The site on this target, a Macro domain-containing protein, poses a mixed chemical problem: a binder must cover hydrophobic side chains on strands and loops while accommodating the polar groups among them. All structures and binding effects here are computed estimates, untested by experiment.

Target sequence: MNGVQFVFVFGSNLAGRHGKGAALYAKQHFGAEYGVGVGRTGNAYAIPTKDRELRTLSLEVVEEGIKAFIEYARERAREAPYEIFILTPIGCGLAGHAKANIAEIFKRLSLPENVLLSNTWVTD

Starting nanobody (VHH): QVQLQESGGGLVQAGGSLRLTCALSERTPNPKFMGWFRQPPGKEREFVASLFARSGTTHYTDSVKGRFTISRDNAENTLYLQMNSLKTEDTAVYYCAAVGQYGLGGIKIPDYWGQGTQVTVSS

The predicted pose of the binder on its target:
């Protein structure tokens, strides 16, 4: 480790195809791995928003993935404080959830300080 | 451009103290993360301490816990590292770093680094 380490947090499908959108970007630039649809690989963290058949997961199921991410980020804040997670508006692209609905989940669960929002929450 | 400038390094005997100062440029109005890193001779740069601006929460690498204190003076836009009970293993070039917020599309959040200040701890 040579400095601040950015970890890209993106919406995935459970099959880990990473073929389009933020998931493809994560595979190309942050070490997301084909076949891994949940959790940390390289400098990427996958939160599932679609199932293995690419059908949109309900907000309730997406929230469970968000809870797992938040718990993981809290542990990383203690063990590796130089890791900074860049959270994208997961589920708001191809999965079709409204940003307001996803944002409400994160607001209710409270983000740890080592999680920063990407600018795409406000631009697209 | 954002600029960070370290000062306060020097030669000190083991057991001694130094206080490093990092001046942040006025063009970095509110970084969310600030930290100190160091590069020992012949080794890669490593994390020393960090401070999250909103809460003031600090973190330290295990080898410096209880000896080093990171702090901030918002009025002077200055980050400090108080280093007590110095050991020869603390010999390194010390760098300050900051992570800001920018309203750019995309996912890359810039980090900013100073030029470094040498700390040498003699036995």
């Amino acid at each position: 480790m040579n400095g601040v380490q950015f970890v890209f947090v993106f919406g995935s499908n459970l099959a880990g195809r990473h073929g389009k959108g933020a998931a493809l970007y994560a595979k190309q630039h942050f070490g997301a791995e084909y076949g891994v649809g949940v959790g940390r690989t390289g400098n990427a963290y996958a939160i599932p928003t679609k199932d293995r058949e690419l059908r949109t997961l309900s907000l309730e199921v997406v929230e469970e993935g968000i809870k797992a991410f938040i718990e993981y980020a809290r542990e990383r804040a203690r063990e590796a404080p130089y890791e900074i997670f860049i959270l994208t508006p997961i589920g708001c692209g191809l999965a079709g959830h409204a940003k307001a609905n996803i944002a409400e989940i994160f607001k209710r669960l409270s983000l740890p300080e080592n999680v920063l929002l990407s600018n795409t929450w406000v631009t697209d | 451009q954002v600029q960070l400038q370290e000062s306060g390094g020097g030669l000190v005997q083991a057991g001694g103290s130094l206080r490093l100062t990092c001046a942040l440029s006025e063009r970095t109005p509110n970084p969310k993360f600030m930290g100190w890193f160091r590069q020992p001779p012949g080794k890669e740069r490593e994390f020393v301490a960090s401070l999250f601006a909103r809460s003031g929460t600090t973190h330290y690498t295990d080898s410096v816990k209880g000896r080093f204190t990171i702090s901030r003076d918002n009025a002077e836009n200055t980050l400090y590292l108080q280093m007590n009970s110095l050991k020869t293993e603390d010999t390194a070039v010390y760098y300050c770093a900051a992570v800001g917020q920018y309203g750019l599309g995309g996912i890359k959040i810039p980090d900013y680094w100073g030029q470094g200040t040498q700390v040498t701890v003699s036995s």

Numbering is sequential along each chain. Replacements are always in the binder, and each candidate is compared with its parent, the best design so far.

## Candidate 1

Problem: Do K32Y and T57R strengthen or weaken the complex?

Solution: They are predicted to strengthen it, and both are kept. In CDR1, K32 lies against target L116; Y32 also reaches target I84 and hydrogen-bonds to the E113 backbone. Position 57, in CDR2, only grazes target E113 either way, so the ring's broader coverage is the likelier cause, though it is not isolated.

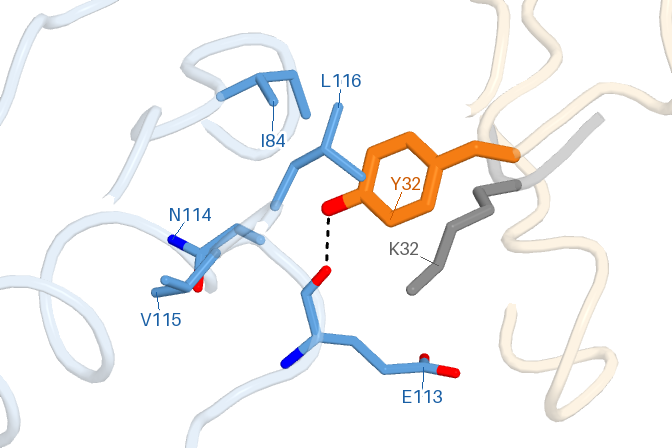
K32Y beside target I84, E113 and L116, with the old side chain gray, the new one orange and the target blue. Here and below, any dashes link polar atoms that lie close in one sampled model; the text counts only contacts that most of the models share.

## Candidate 2

Problem: What is the verdict on Y32K with M34I?

Solution: Unfavourable, with far weaker predicted binding. No reliable complex emerges. Lysine removes the ring that meets target I84 and L116, while M34 has no steady target contact, so its replacement may instead disturb CDR1 internally.

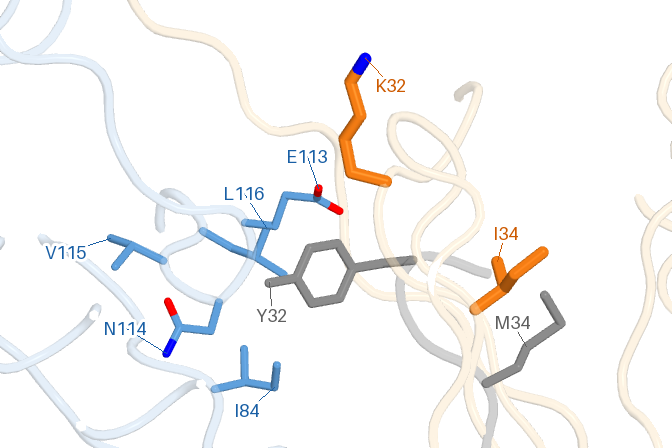
Y32K and M34I, with target I84, E113 and L116.

## Candidate 3

Problem: Were the binder to carry H59I and G106M, how would it fare?

Solution: Likely far worse than the parent, with no dependable placement on the target. H59 in CDR2 rests on target P81, and G106 in CDR3 skims target F8, Y25 and I86. Methionine may crowd that space, but either replacement could be responsible.

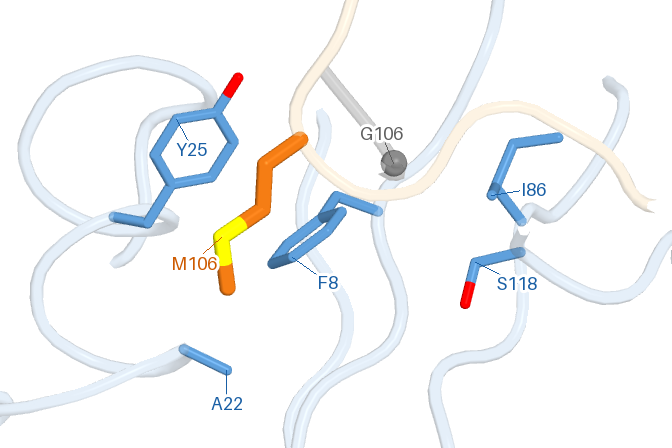
G106M near target F8, Y25 and I86.

## Candidate 4

Problem: Do F33L and D111L make a better or a worse binder?

Solution: A far worse one, by prediction. Binder position 33 trades target V4 and Y82 for I84, while position 111 in CDR3 stays against target F6. Binder F37, V99 and I109 each lose a contact, suggesting a general loosening of the hydrophobic patch.

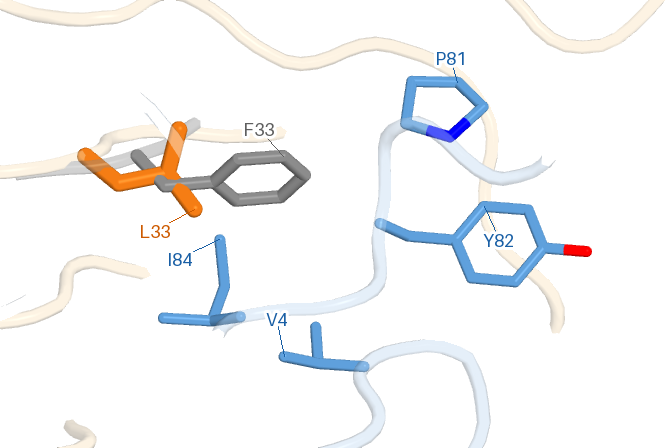
F33L among target V4, Y82 and I84.

## Candidate 5

Problem: Is it correct that R57L with G100A outperforms the parent?

Solution: No; predicted binding is on par, and the parent stays. Before and after, position 57 merely brushes target E113, and position 100 in CDR3 brushes target L116. Such marginal contacts presumably give added hydrophobicity little to work with.

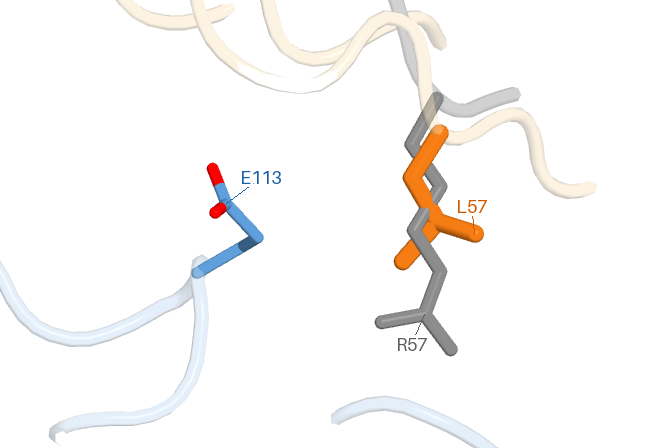
R57L beside target E113.

## Candidate 6

Problem: In which direction do F52I and L104G move binding?

Solution: Sharply downward in the prediction, leaving the bound arrangement uncertain. F52 in CDR2 spans target I84, E113 and N114, a surface that branched isoleucine may cover poorly. L104 hardly meets target N119, although glycine there could make CDR3 floppier.

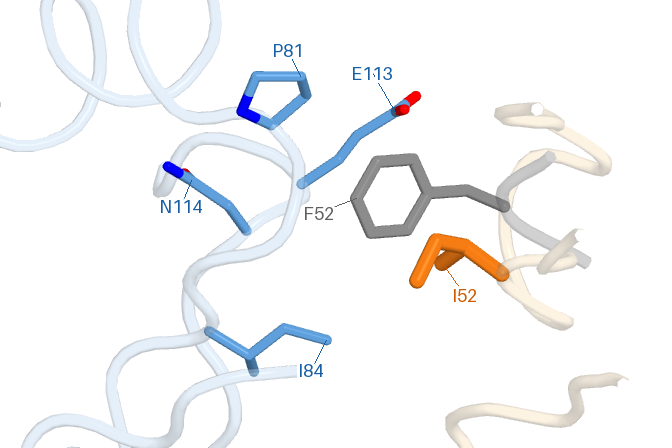
F52I near target I84, E113 and N114.

## Candidate 7

Problem: Do R57A and G103Q strengthen or weaken the complex?

Solution: Neither, as modelled, so the parent stays. Q103 settles against target S118 and N119, and its backbone hydrogen-bonds to N119. Meanwhile, A57 leaves target E113 and binder F33 loses target Y82, so gains and losses may cancel.

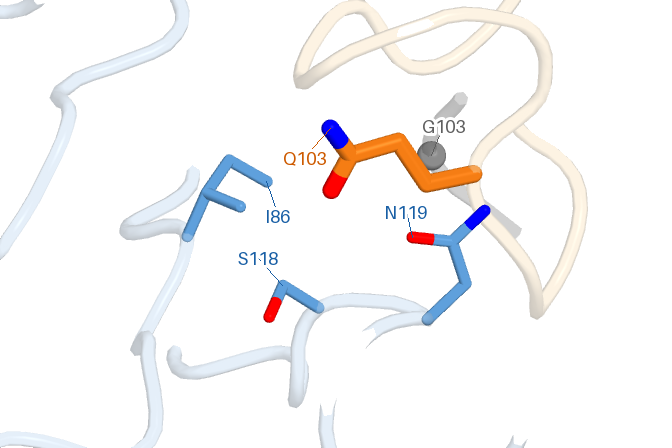
G103Q beside target S118 and N119.

## Candidate 8

Problem: What is the verdict on Y32F with Q101R?

Solution: Favourable: predicted binding improves greatly, and both are kept. F32 gives up the hydrogen bond to target E113 but adds N114 and V115 to its packing against I84 and L116. Binder R54 gains target L111 and a hydrogen bond to the P112 backbone. Position 101 in CDR3 still only grazes target L116. Losing the hydroxyl may let the ring seat better, although the credit belongs to the pair.

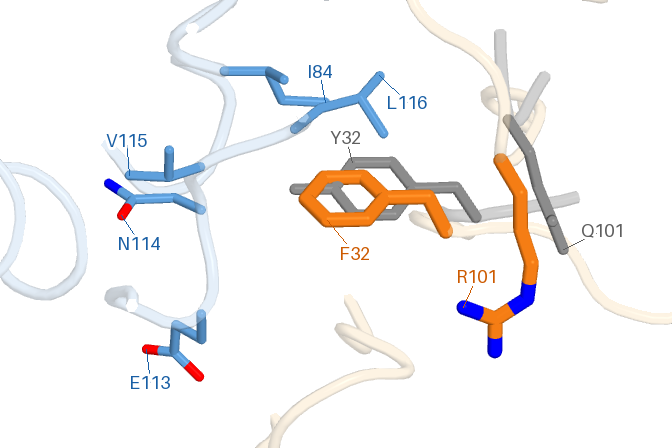
Y32F and Q101R, with target I84, N114, V115 and L116.

## Candidate 9

Problem: How would a binder carrying S50V and G103Y fare?

Solution: Likely worse than the parent. Both original residues scarcely reach the target, whereas V50 in CDR2 presses on target P81 and Y103 on target I86 and S118. These added contacts do not explain the decline.

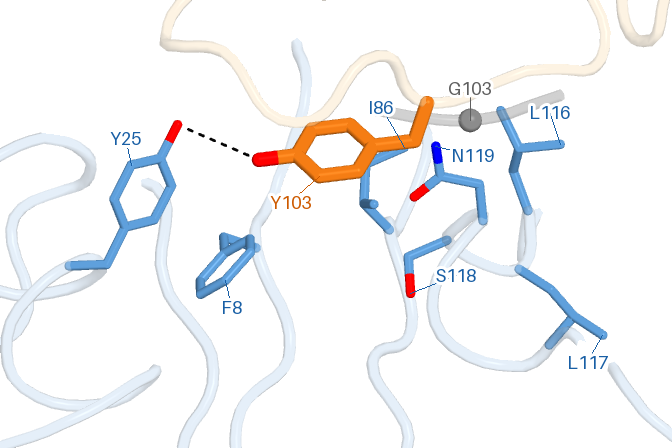
G103Y near target I86, S118 and N119.

## Candidate 10

Problem: Do H59V and G100H yield a better or a worse binder?

Solution: A far worse binder is predicted. In this parent, H59 hydrogen-bonds to target E113 and the A77 backbone. Valine retains contact with target P81, but its side chain can form neither bond. Position 100 remains marginal at target L116, making the lost bonds the likelier cause.

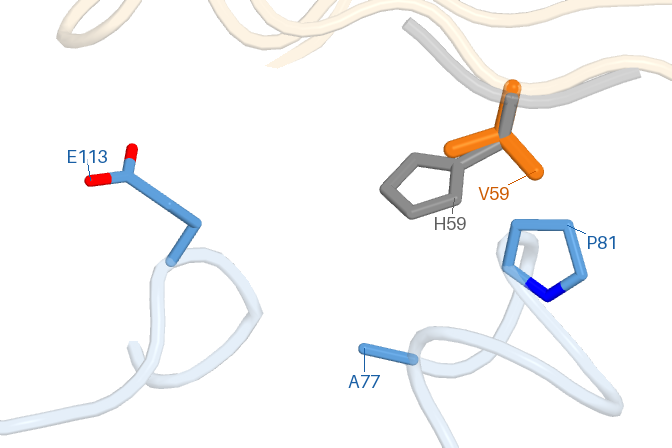
H59V among target A77, P81 and E113.

## Candidate 11

Problem: Is it correct that R54F with H59K outperforms the parent?

Solution: No; it is expected to underperform badly. R54 lies along target L111 and E113 and hydrogen-bonds to the P112 and V115 backbone, whereas F54 makes no lasting contact. K59 keeps only target P81. Both positions lose their hydrogen bonds, which plausibly loosens CDR2.

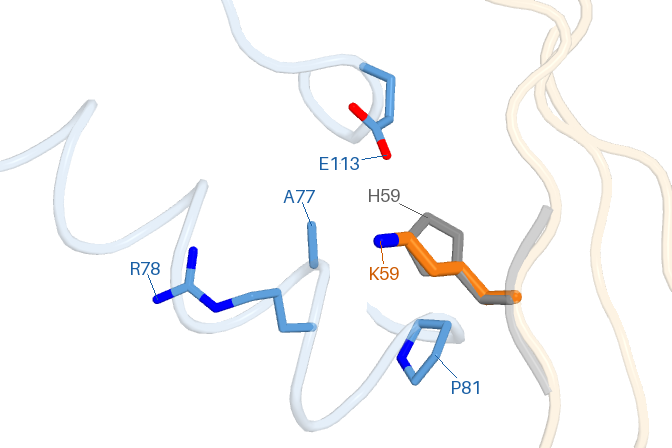
H59K among target A77, P81 and E113.

## Candidate 12

Problem: Which way does binding move with F52L and G105P?

Solution: Steeply downward, as computed, with no trustworthy bound structure. Leucine removes the ring lying against target P81, E113 and N114. Proline may also distort CDR3 near target N119, so the cause is unresolved.

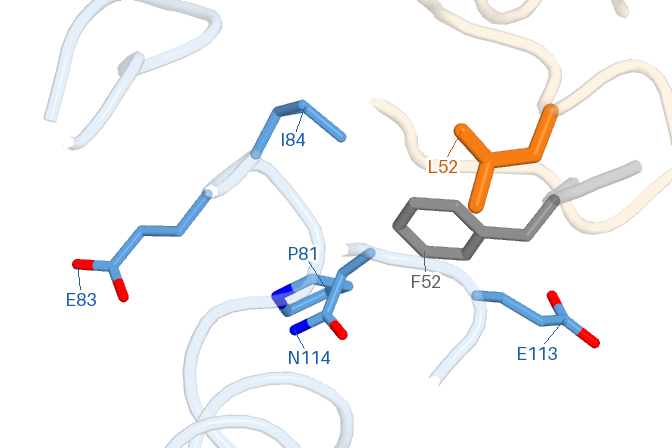
F52L near target P81, E113 and N114.

## Candidate 13

Problem: Do L104M and I107T strengthen or weaken the complex?

Solution: They are predicted to do neither, and the parent stays. Position 104 remains peripheral. T107 in CDR3 gives up packing against target Y25 and H29, along with a hydrogen bond from its own backbone to Y25, suggesting these contacts contribute little.

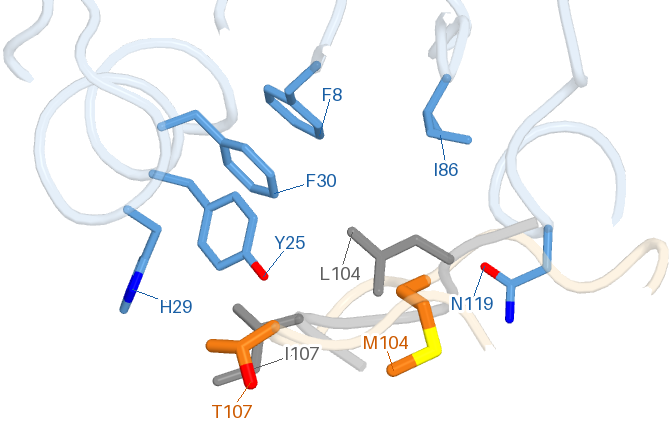
I107T and L104M, with target Y25, H29 and N119.

## Candidate 14

Problem: What is the verdict on F52L with I107L?

Solution: Unfavourable, with much weaker modelled binding. L52 keeps target E113 but loses P81 and N114, and binder framework residues F37 and R45 also lose contacts. L107 shifts to target F30. Since position 107 tolerates threonine, the missing ring at 52 is the stronger suspect.

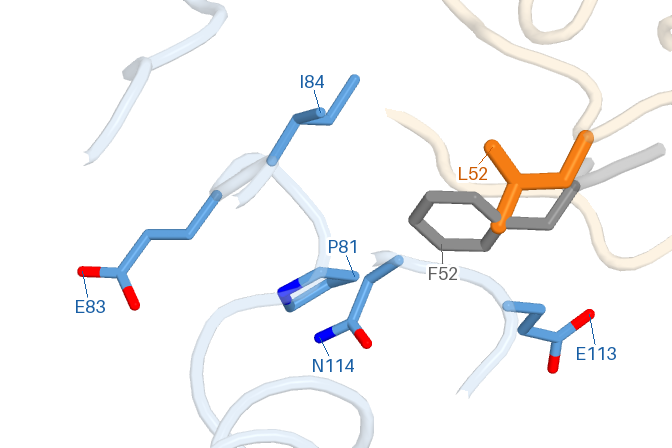
F52L beside target P81, E113 and N114.

## Candidate 15

Problem: Were the binder to carry R57N and P110S, how would it fare?

Solution: Likely better than the parent, and both are kept. R57 by now forms a salt bridge with target E113; N57 substitutes a hydrogen bond and stays packed against it. S110 just reaches target F6, while binder R101 gains a hydrogen bond to the target L117 backbone and binder D111 meets target V4. Removing proline may let CDR3 settle, though neither replacement is tested alone.

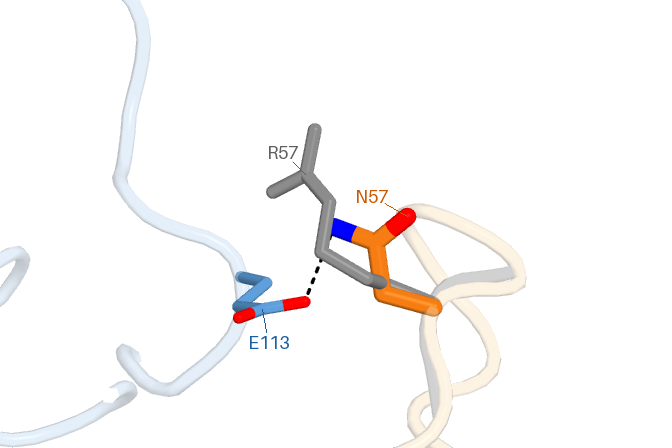
R57N beside target E113.

## Candidate 16

Problem: In which direction do N57T and R101V shift binding?

Solution: Far downward, by prediction, so the parent stays. T57 preserves the contacts with target E113, but V101 exchanges the hydrogen bond to the target L117 backbone for packing against L116. That lost bond may matter, as may contacts shed by binder R54 and S55.

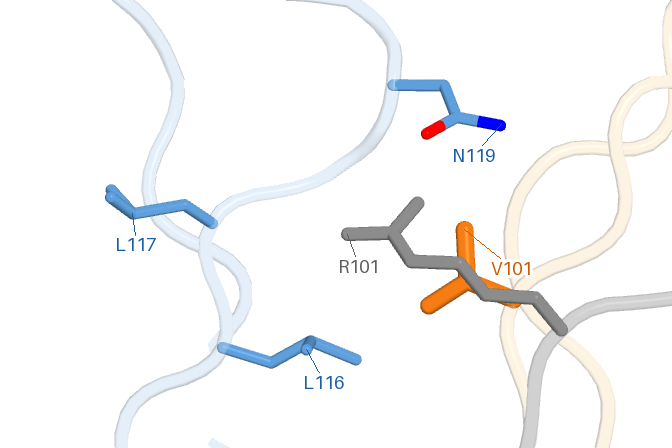
R101V near target L116 and L117.

## What this target asks of a binder

The best design is candidate 15, which carries K32F, T57N, Q101R and P110S and is predicted to bind far better than the start.

Final sequence: QVQLQESGGGLVQAGGSLRLTCALSERTPNPFFMGWFRQPPGKEREFVASLFARSGNTHYTDSVKGRFTISRDNAENTLYLQMNSLKTEDTAVYYCAAVGRYGLGGIKISDYWGQGTQVTVSS

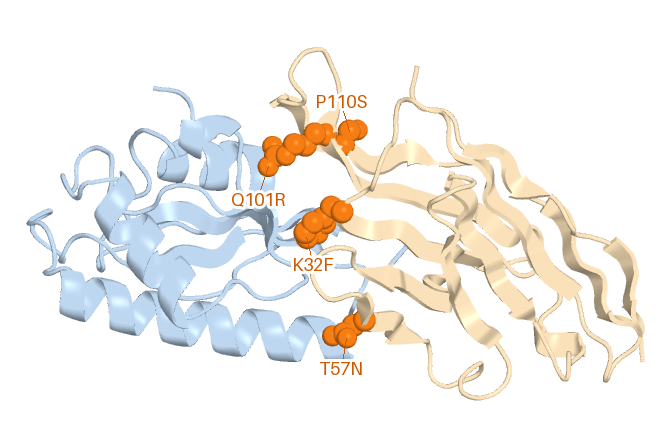
The final complex, with the target pale blue, the binder pale orange and side chains that differ from the start as orange spheres.

The predictions favor an aromatic core. Binder F32 covers target I84 and N114 through L116, binder F33 covers target V4, Y82 and I84, and binder F52 covers target P81, I84, E113 and N114. Framework F37 and F47 extend this patch over target M1 and Y82, while binder V99 and I109 meet target F6.

Around that core, they favor hydrogen-bonding side chains: binder R54, H59 and R101 reach the target backbone, and binder S55, N57 and H59 engage target E113.

Because the replacements come in pairs, individual effects remain inferences. Still, the predictions argue against aliphatic residues at binder positions 33 and 52, against giving up the hydrogen bonds at 54, 59 and 101, and against adding bulk at CDR3 glycines merely to gain contact.